The binder covers a mostly helical surface of its target, a bacterial PD(D/E)XK endonuclease domain-containing protein. Leucines, a histidine and a tyrosine lie along this surface, with charged residues on neighbouring strands.

Target sequence: MGASSTLSTLHIGAAGELLTQYKLLKMGFDSARLTTDSGVDLVVYAPGATRATTVQVKTKYTPTPAGGTGRLSLGFTFPHDLRAETLVLVDLSSDRVWLMTRDEALALAQQHRQDGSRHLYWYVGSDVQGARSADDLEPYALELRAVPIFGGRQTSP

Starting binder: GFERAFRRFDAVLSAAQMEFFALVGDREDRVRIFLIIMEQTAEFQEELEKADEDDDEALDRLVARFSARLREKLEAELRRIQQ

A model of the two together, with the target as the first chain:
């Protein structure tokens, strides 16, 4: 009886994916979840599109201290060889969802670890001098990015 | 174990979305369908967290119960939409 850290991780991930799908649906974009180990969590398509756009979703339950003891941050890890064309970041504590392309995610990543992972992080709170704060994510809000990224996905001759 | 039960219900959710979205075209109807899916997912997760991960028969029954509940609720909503 009882939950494990594995189960908590699965539930948090599913919640982020469902929230993303819900917001996309309200914007008129259909999506489907992939339930296999493909490196792609969602496929998203617009009405009339002939090609889906692939998405990996990374979800945080809430901001956590950087380095365990530092200022609160939203930190996300993804592989340098991201298979999805786009990356979605979710903060469940604020119901905020951000969308960026694979190239943007790679360009913004701050750490290149030997295991091939990349780290994105933003500090939460006021007085974040010279450092990346969560306010810097506003231009990437799903509501601003969905149409330019998903709305033009067609394969025409 | 927990992961297997989670994945089984997750597959049920995905299949249900595809099936019921094919039956309704209107965005607001699809939103109502999707909200049922989200609600049932949250309720399933609460019950899974209380379950004994070593009792596979109980986990199988939990998945079966919520799969049946999901279908019942989605079919009821579809009837309301189609009236």

All structures and outcomes here are computed, and none has been confirmed by experiment. Each round mutates the best binder so far, called the reference.

Round 1 pairs F34Y in the binder's second helix with E53K in a loop. What do an added hydroxyl and a reversed charge do?

Prediction: The variant ranks far lower. Binder F34 lies against target L18, Q21, Y22 and L25, while E53 has no lasting contact. A hydroxyl may suit that largely nonpolar patch poorly, but the variant cannot be placed reliably enough to tell.

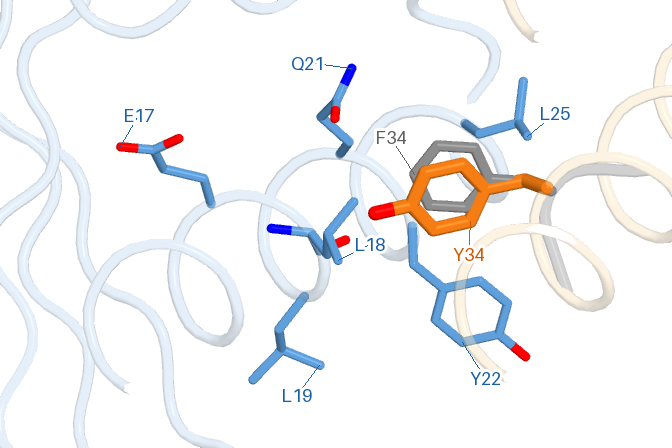
F34Y on the reference pose near target L18, Q21, Y22 and L25, with the old side chain gray, the new one orange and target residues blue. Throughout, dashed lines are the polar contacts of just the one model drawn; the text goes by what most predictions agree on, which may be fewer bonds.

What happens in round 2, when R27V and K50L replace two positive charges on the second helix?

Prediction: The design is expected to be a weaker binder. R27 hydrogen-bonds to the backbone of target K26, which valine's side chain cannot do, and V27 only grazes target L25 and G28. Position 50 loses a faint contact, and binder M38 leaves target L18.

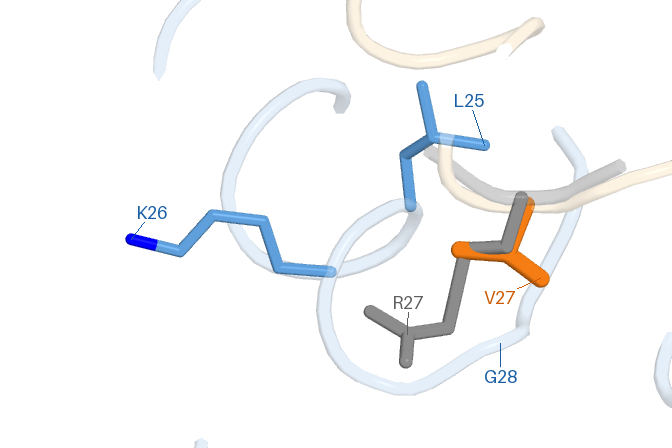
R27V beside target L25, K26 and G28.

How does round 3 fare with three new rings, F2H, M38F and D52Y?

Prediction: It comes out far behind. In the reference, F2 rests on target L7, M38 meets target L18 and Y22, and loop residue D52 is peripheral. A more polar histidine or a rigid phenylalanine could disturb those contacts, though the new pose is uncertain.

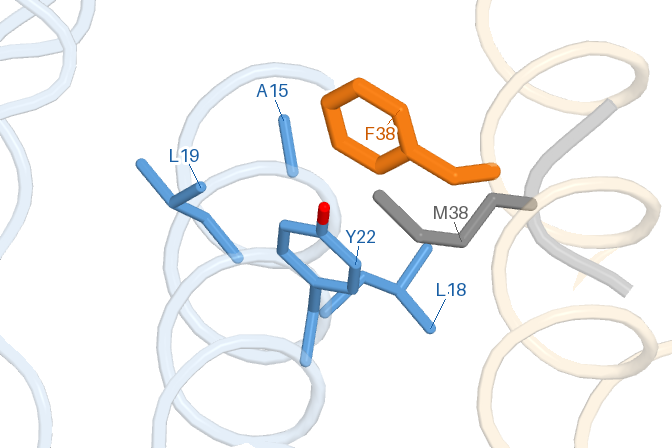
M38F near target L18, L19 and Y22.

In round 4, what follows from combining F34Y with F2L and D52I?

Prediction: This variant is predicted to bind much worse, and has no dependable pose. L2 stays hydrophobic but lacks the ring that meets target L7. Suspicion falls on Y34, shared with round 1, although neither round isolates it.

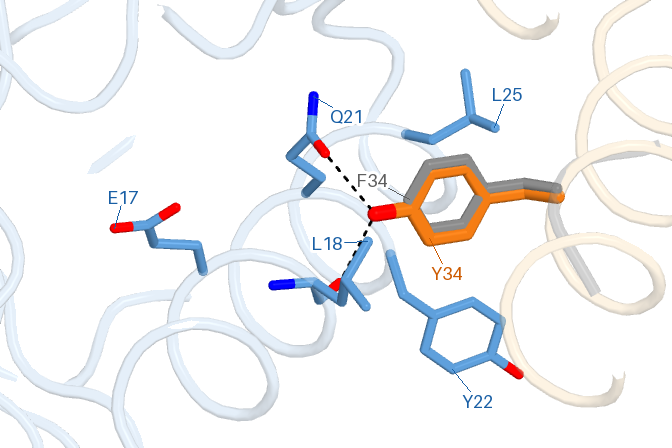
F34Y among target L18, Q21, Y22 and L25.

Round 5 brings R27Y and L35I. How does the second helix take them?

Prediction: The design ranks far lower, with its placement unresolved. It gives up the arginine that bonds to target K26 and reshapes the leucine against target Y22. Isoleucine branches nearer the backbone and may fit differently.

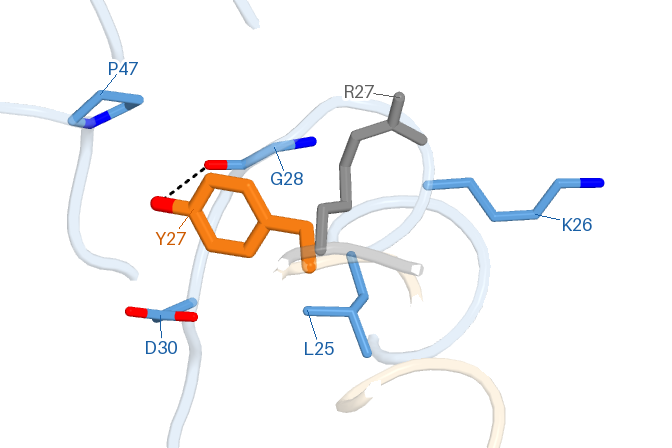
R27Y near target L25, K26 and D30.

Where do E3M, D10W and F21Y, all on the first helix, take round 6?

Prediction: The variant comes out far behind. The original residues touch target L10, form a salt bridge with target R33 and cover target L25, respectively. Tryptophan replaces a charge with considerable bulk, but without a trustworthy pose the cause stays open.

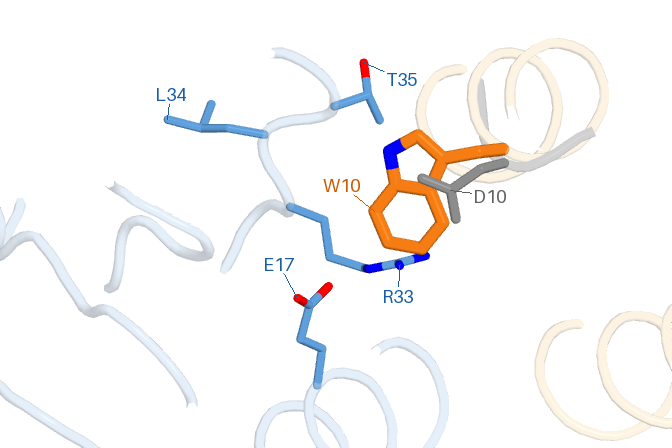
D10W on the reference pose near target R33, L34 and T35.

What do F6A, D10S and Q17L do to the same helix in round 7?

Prediction: A much weaker binder is expected, with no clear pose. The mutations remove a ring against target L10, H11 and A14, the salt bridge to target R33, and Q17's hydrogen bonds to target Q21 and the S31 backbone. Leucine's side chain cannot replace those bonds, which may matter.

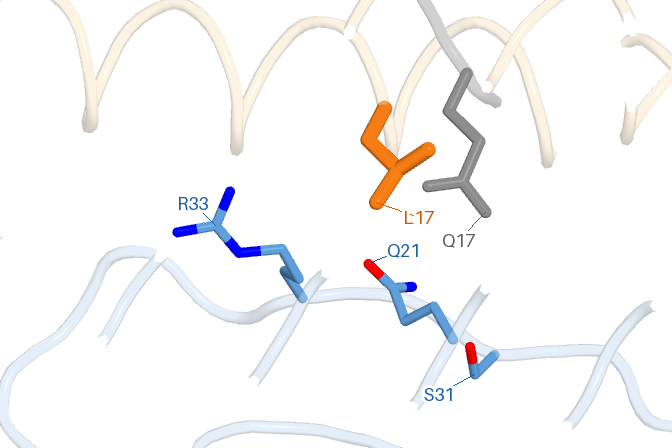
Q17L beside target Q21, S31 and R33.

Round 8 combines D10T, V31I and Q45Y. What is their joint effect?

Prediction: The design ranks higher and becomes the reference. Where Q45 touches only target H11, Y45 also lies against target L10 and hydrogen-bonds to its backbone. The larger I31 keeps target L25 and adds K26. This wider coverage plausibly outweighs T10's loss of the salt bridge to target R33, and the release of target H11 by binder F6 and E49.

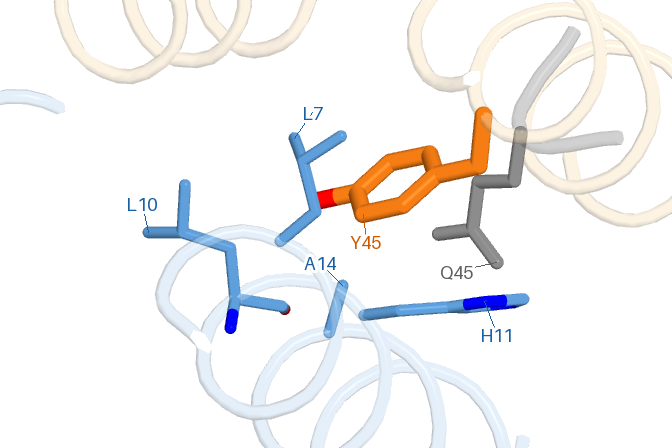
Q45Y beside target L7, L10, H11 and A14.

How does round 9 turn out, with two serines from F6S and T41S?

Prediction: The variant is predicted to bind better, and both mutations carry forward. S6 keeps target L10 but loses A14, while S41 only brushes target A14 and L18, the leucine T41 sits against. Binder T10 now settles against target R33. Smaller side chains may let the helices seat differently, though the contacts explain little of the gain.

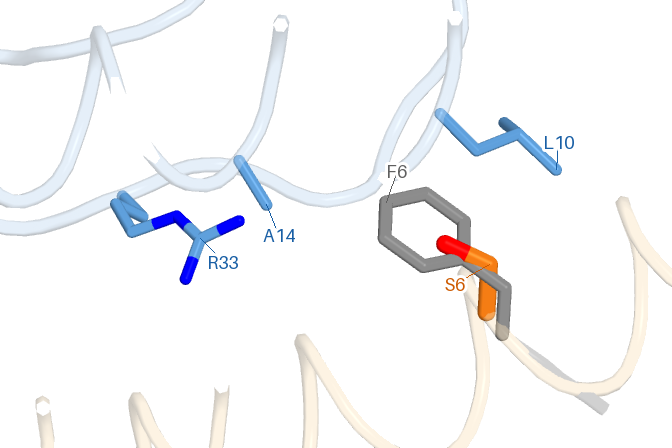
F6S near target L10, A14 and R33.

What comes of A11S, F34N and M38Y in round 10?

Prediction: It ranks far lower and cannot be positioned with confidence. All three add polar groups: at binder A11's contact with target T35, and where F34 and M38 cover target L18 and Y22. Burying such groups without partners is generally costly.

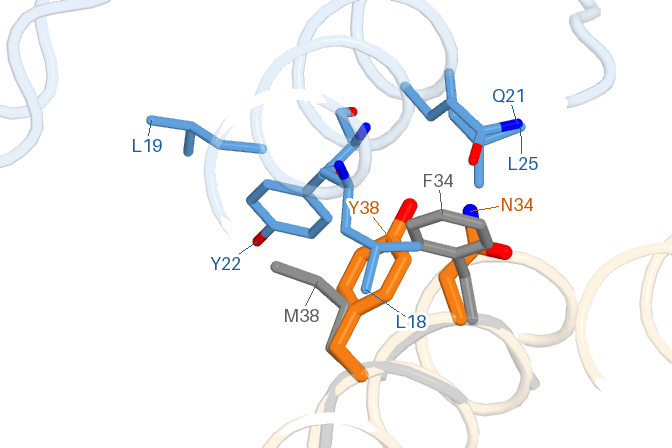
F34N and M38Y on the reference pose near target L18, Y22 and L25.

Round 11 changes the start of the first helix with E3K and S6V. What is the effect?

Prediction: The variant ranks about level, so the reference stays. Position 3 shifts from target L10 to T6, V6 touches target L10 as serine does, and binder Y45 gains target L7. This edge seems tolerant of both charge reversal and a small hydrophobic residue.

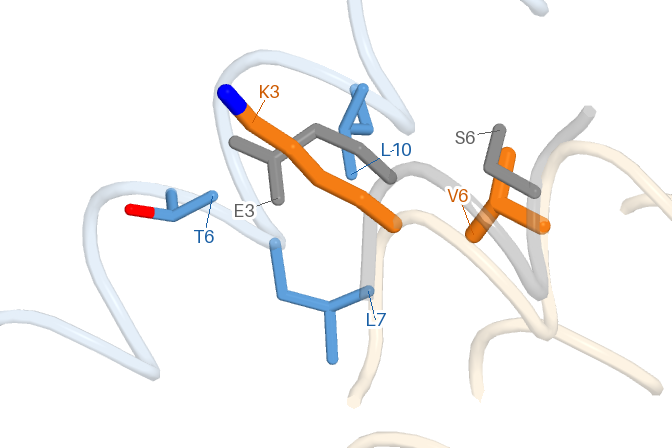
E3K and S6V beside target T6, L7 and L10.

In round 12, how do F34Q and M38H compare with the residues they replace?

Prediction: The design is expected to be a far weaker binder. Q34 hydrogen-bonds to target Q21 and keeps L25, but loses L18 and Y22. H38 retains only target L18. The new bond apparently cannot repay the lost hydrophobic cover.

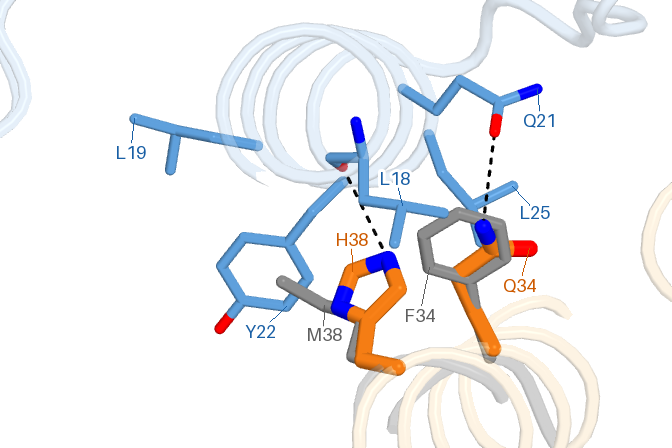
F34Q and M38H facing target L18, Q21, Y22 and L25.

What about Q17E, F34T and L48F in round 13?

Prediction: The variant comes out far behind, its pose in doubt. Glutamate lacks the hydrogen-bond donor that Q17 can offer target Q21 and S31, threonine is much smaller than F34, and phenylalanine adds bulk by target L7. Any of these could contribute.

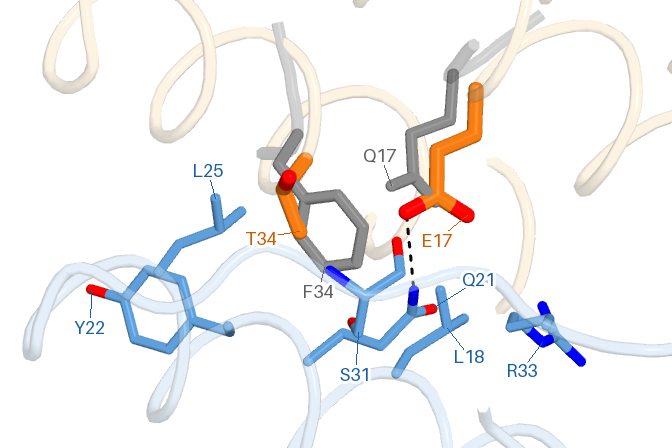
F34T and Q17E near target Q21, Y22, L25 and S31.

Round 14 places T10Q and S14W opposite target R33. How do larger side chains fare there?

Prediction: The design ranks lower. Q10 keeps threonine's hydrogen bond to R33 but not its close packing. W14 retains the bond to that residue's backbone and leans against it, while binder A11 loses target T35. The bulk may nudge the helix away from that loop.

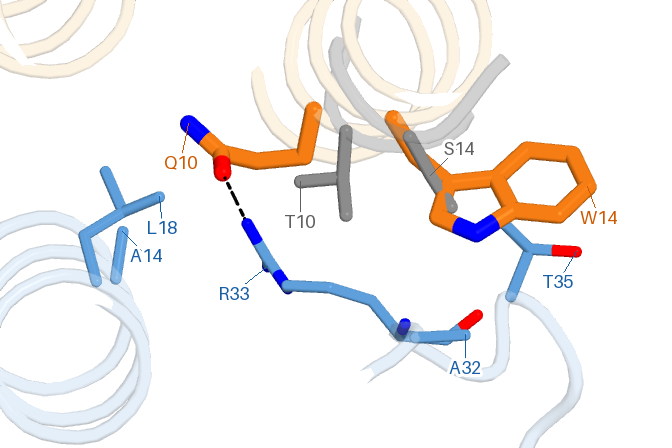
T10Q and S14W near target R33 and T35.

What does round 15 yield with F34Q, S41A and A42G?

Prediction: It is predicted to bind much worse. Q34 touches target Y22 and L25 and bonds to the L18 backbone, covering less than phenylalanine. Positions 41 and 42 remain marginal contacts, though glycine may loosen the helix. Binder I31 and M38 gain target Y22 and L19, but the first helix loses contacts with target R33 and T35.

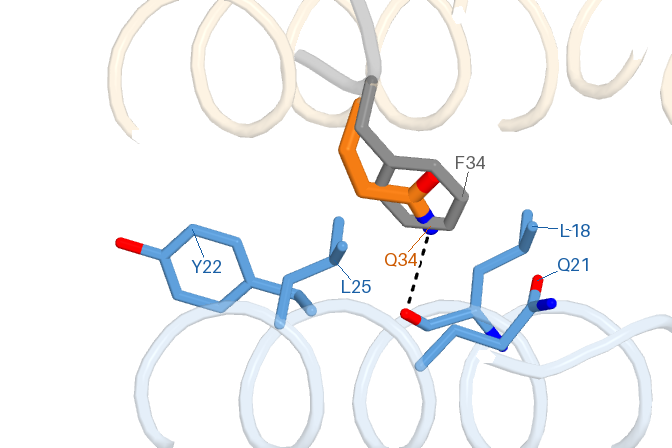
F34Q among target L18, Q21, Y22 and L25.

And when F34Q accompanies L48P, in round 16?

Prediction: The variant ranks far lower. Q34 sits as in round 15, and proline, which tends to break helices, gives up target L7. Binder R27 regains its bond to the target K26 backbone, but S6, A11 and S14 lose their contacts, suggesting a wider shift.

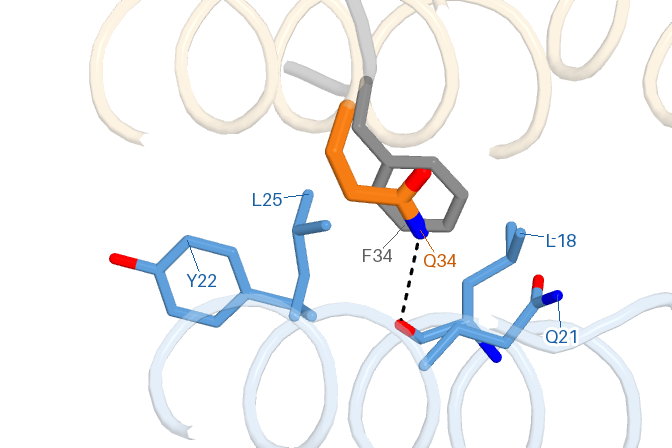
F34Q beside target L18, Y22 and L25.

Round 17 introduces F2Y, R27L and R30E. What does the binder make of these?

Prediction: It comes out far behind, in a different pose. Binder R30 lies on target L25 and forms a salt bridge with target D30, which would likely repel glutamate. E30 instead bonds to target T35 and T36, L27 moves from target K26 to V40 and R83, and Y2 leaves target L7.

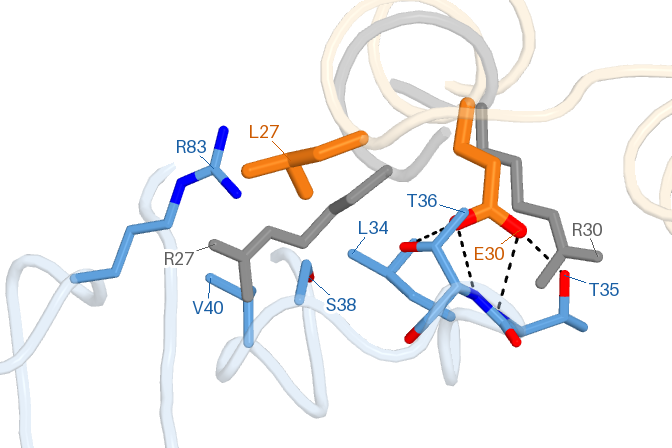
R30E and R27L, with the old binder laid onto the new pose, near target T35, T36, V40 and R83.

What is the result of F34I with L48Q in round 18?

Prediction: A much weaker binder is expected. I34 keeps target Y22 and L25 but misses L18 and Q21, so hydrophobicity without the ring's shape may be insufficient. Q48 scarcely reaches target L7. Binder M38 and Y45 gain target L19 and S8, while contacts with target R33 and T35 are lost.

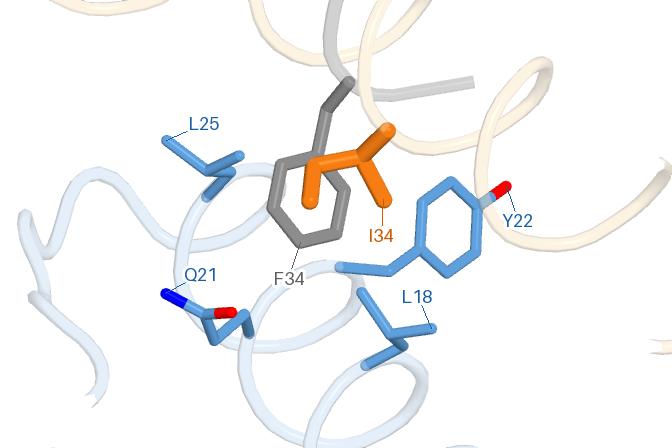
F34I facing target L18, Q21, Y22 and L25.

The best design overall comes from round 9 and carries F6S, D10T, V31I, T41S and Q45Y. It ranks far higher than the start, with a confidently predicted interface.

Final binder: GFERASRRFTAVLSAAQMEFFALVGDREDRIRIFLIIMEQSAEFYEELEKADEDDDEALDRLVARFSARLREKLEAELRRIQQ

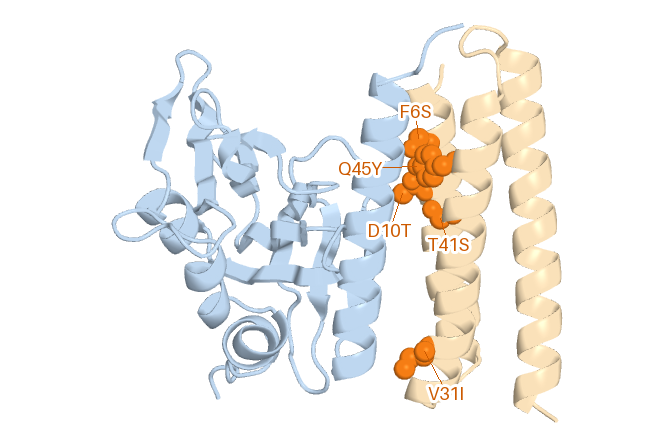
The final complex, with the target pale blue, the binder pale orange and side chains that differ from the start as orange spheres.

What does this target want from a binder? The predictions favor a hydrophobic centre, with binder F34 over target L18, Q21, Y22 and L25, flanked by F21, I31, L35 and M38. Every variant replacing F34 falls far behind, although each also carries other mutations. Toward one end, they favor tyrosine at binder position 45 over target L10 and H11, with F2 and L48 against target L7.

Around that centre, the favored design keeps Q17 for hydrogen bonds, R27 beside target K26 and R30 opposite target D30. It has small residues at binder positions 6, 10, 14 and 41, and needs no salt bridge to target R33. Since the mutations come in groups, these preferences remain inferences. The predictions argue against polar replacements in the centre, bulk beside target R33, a negative charge facing target D30, and proline or glycine in the second helix.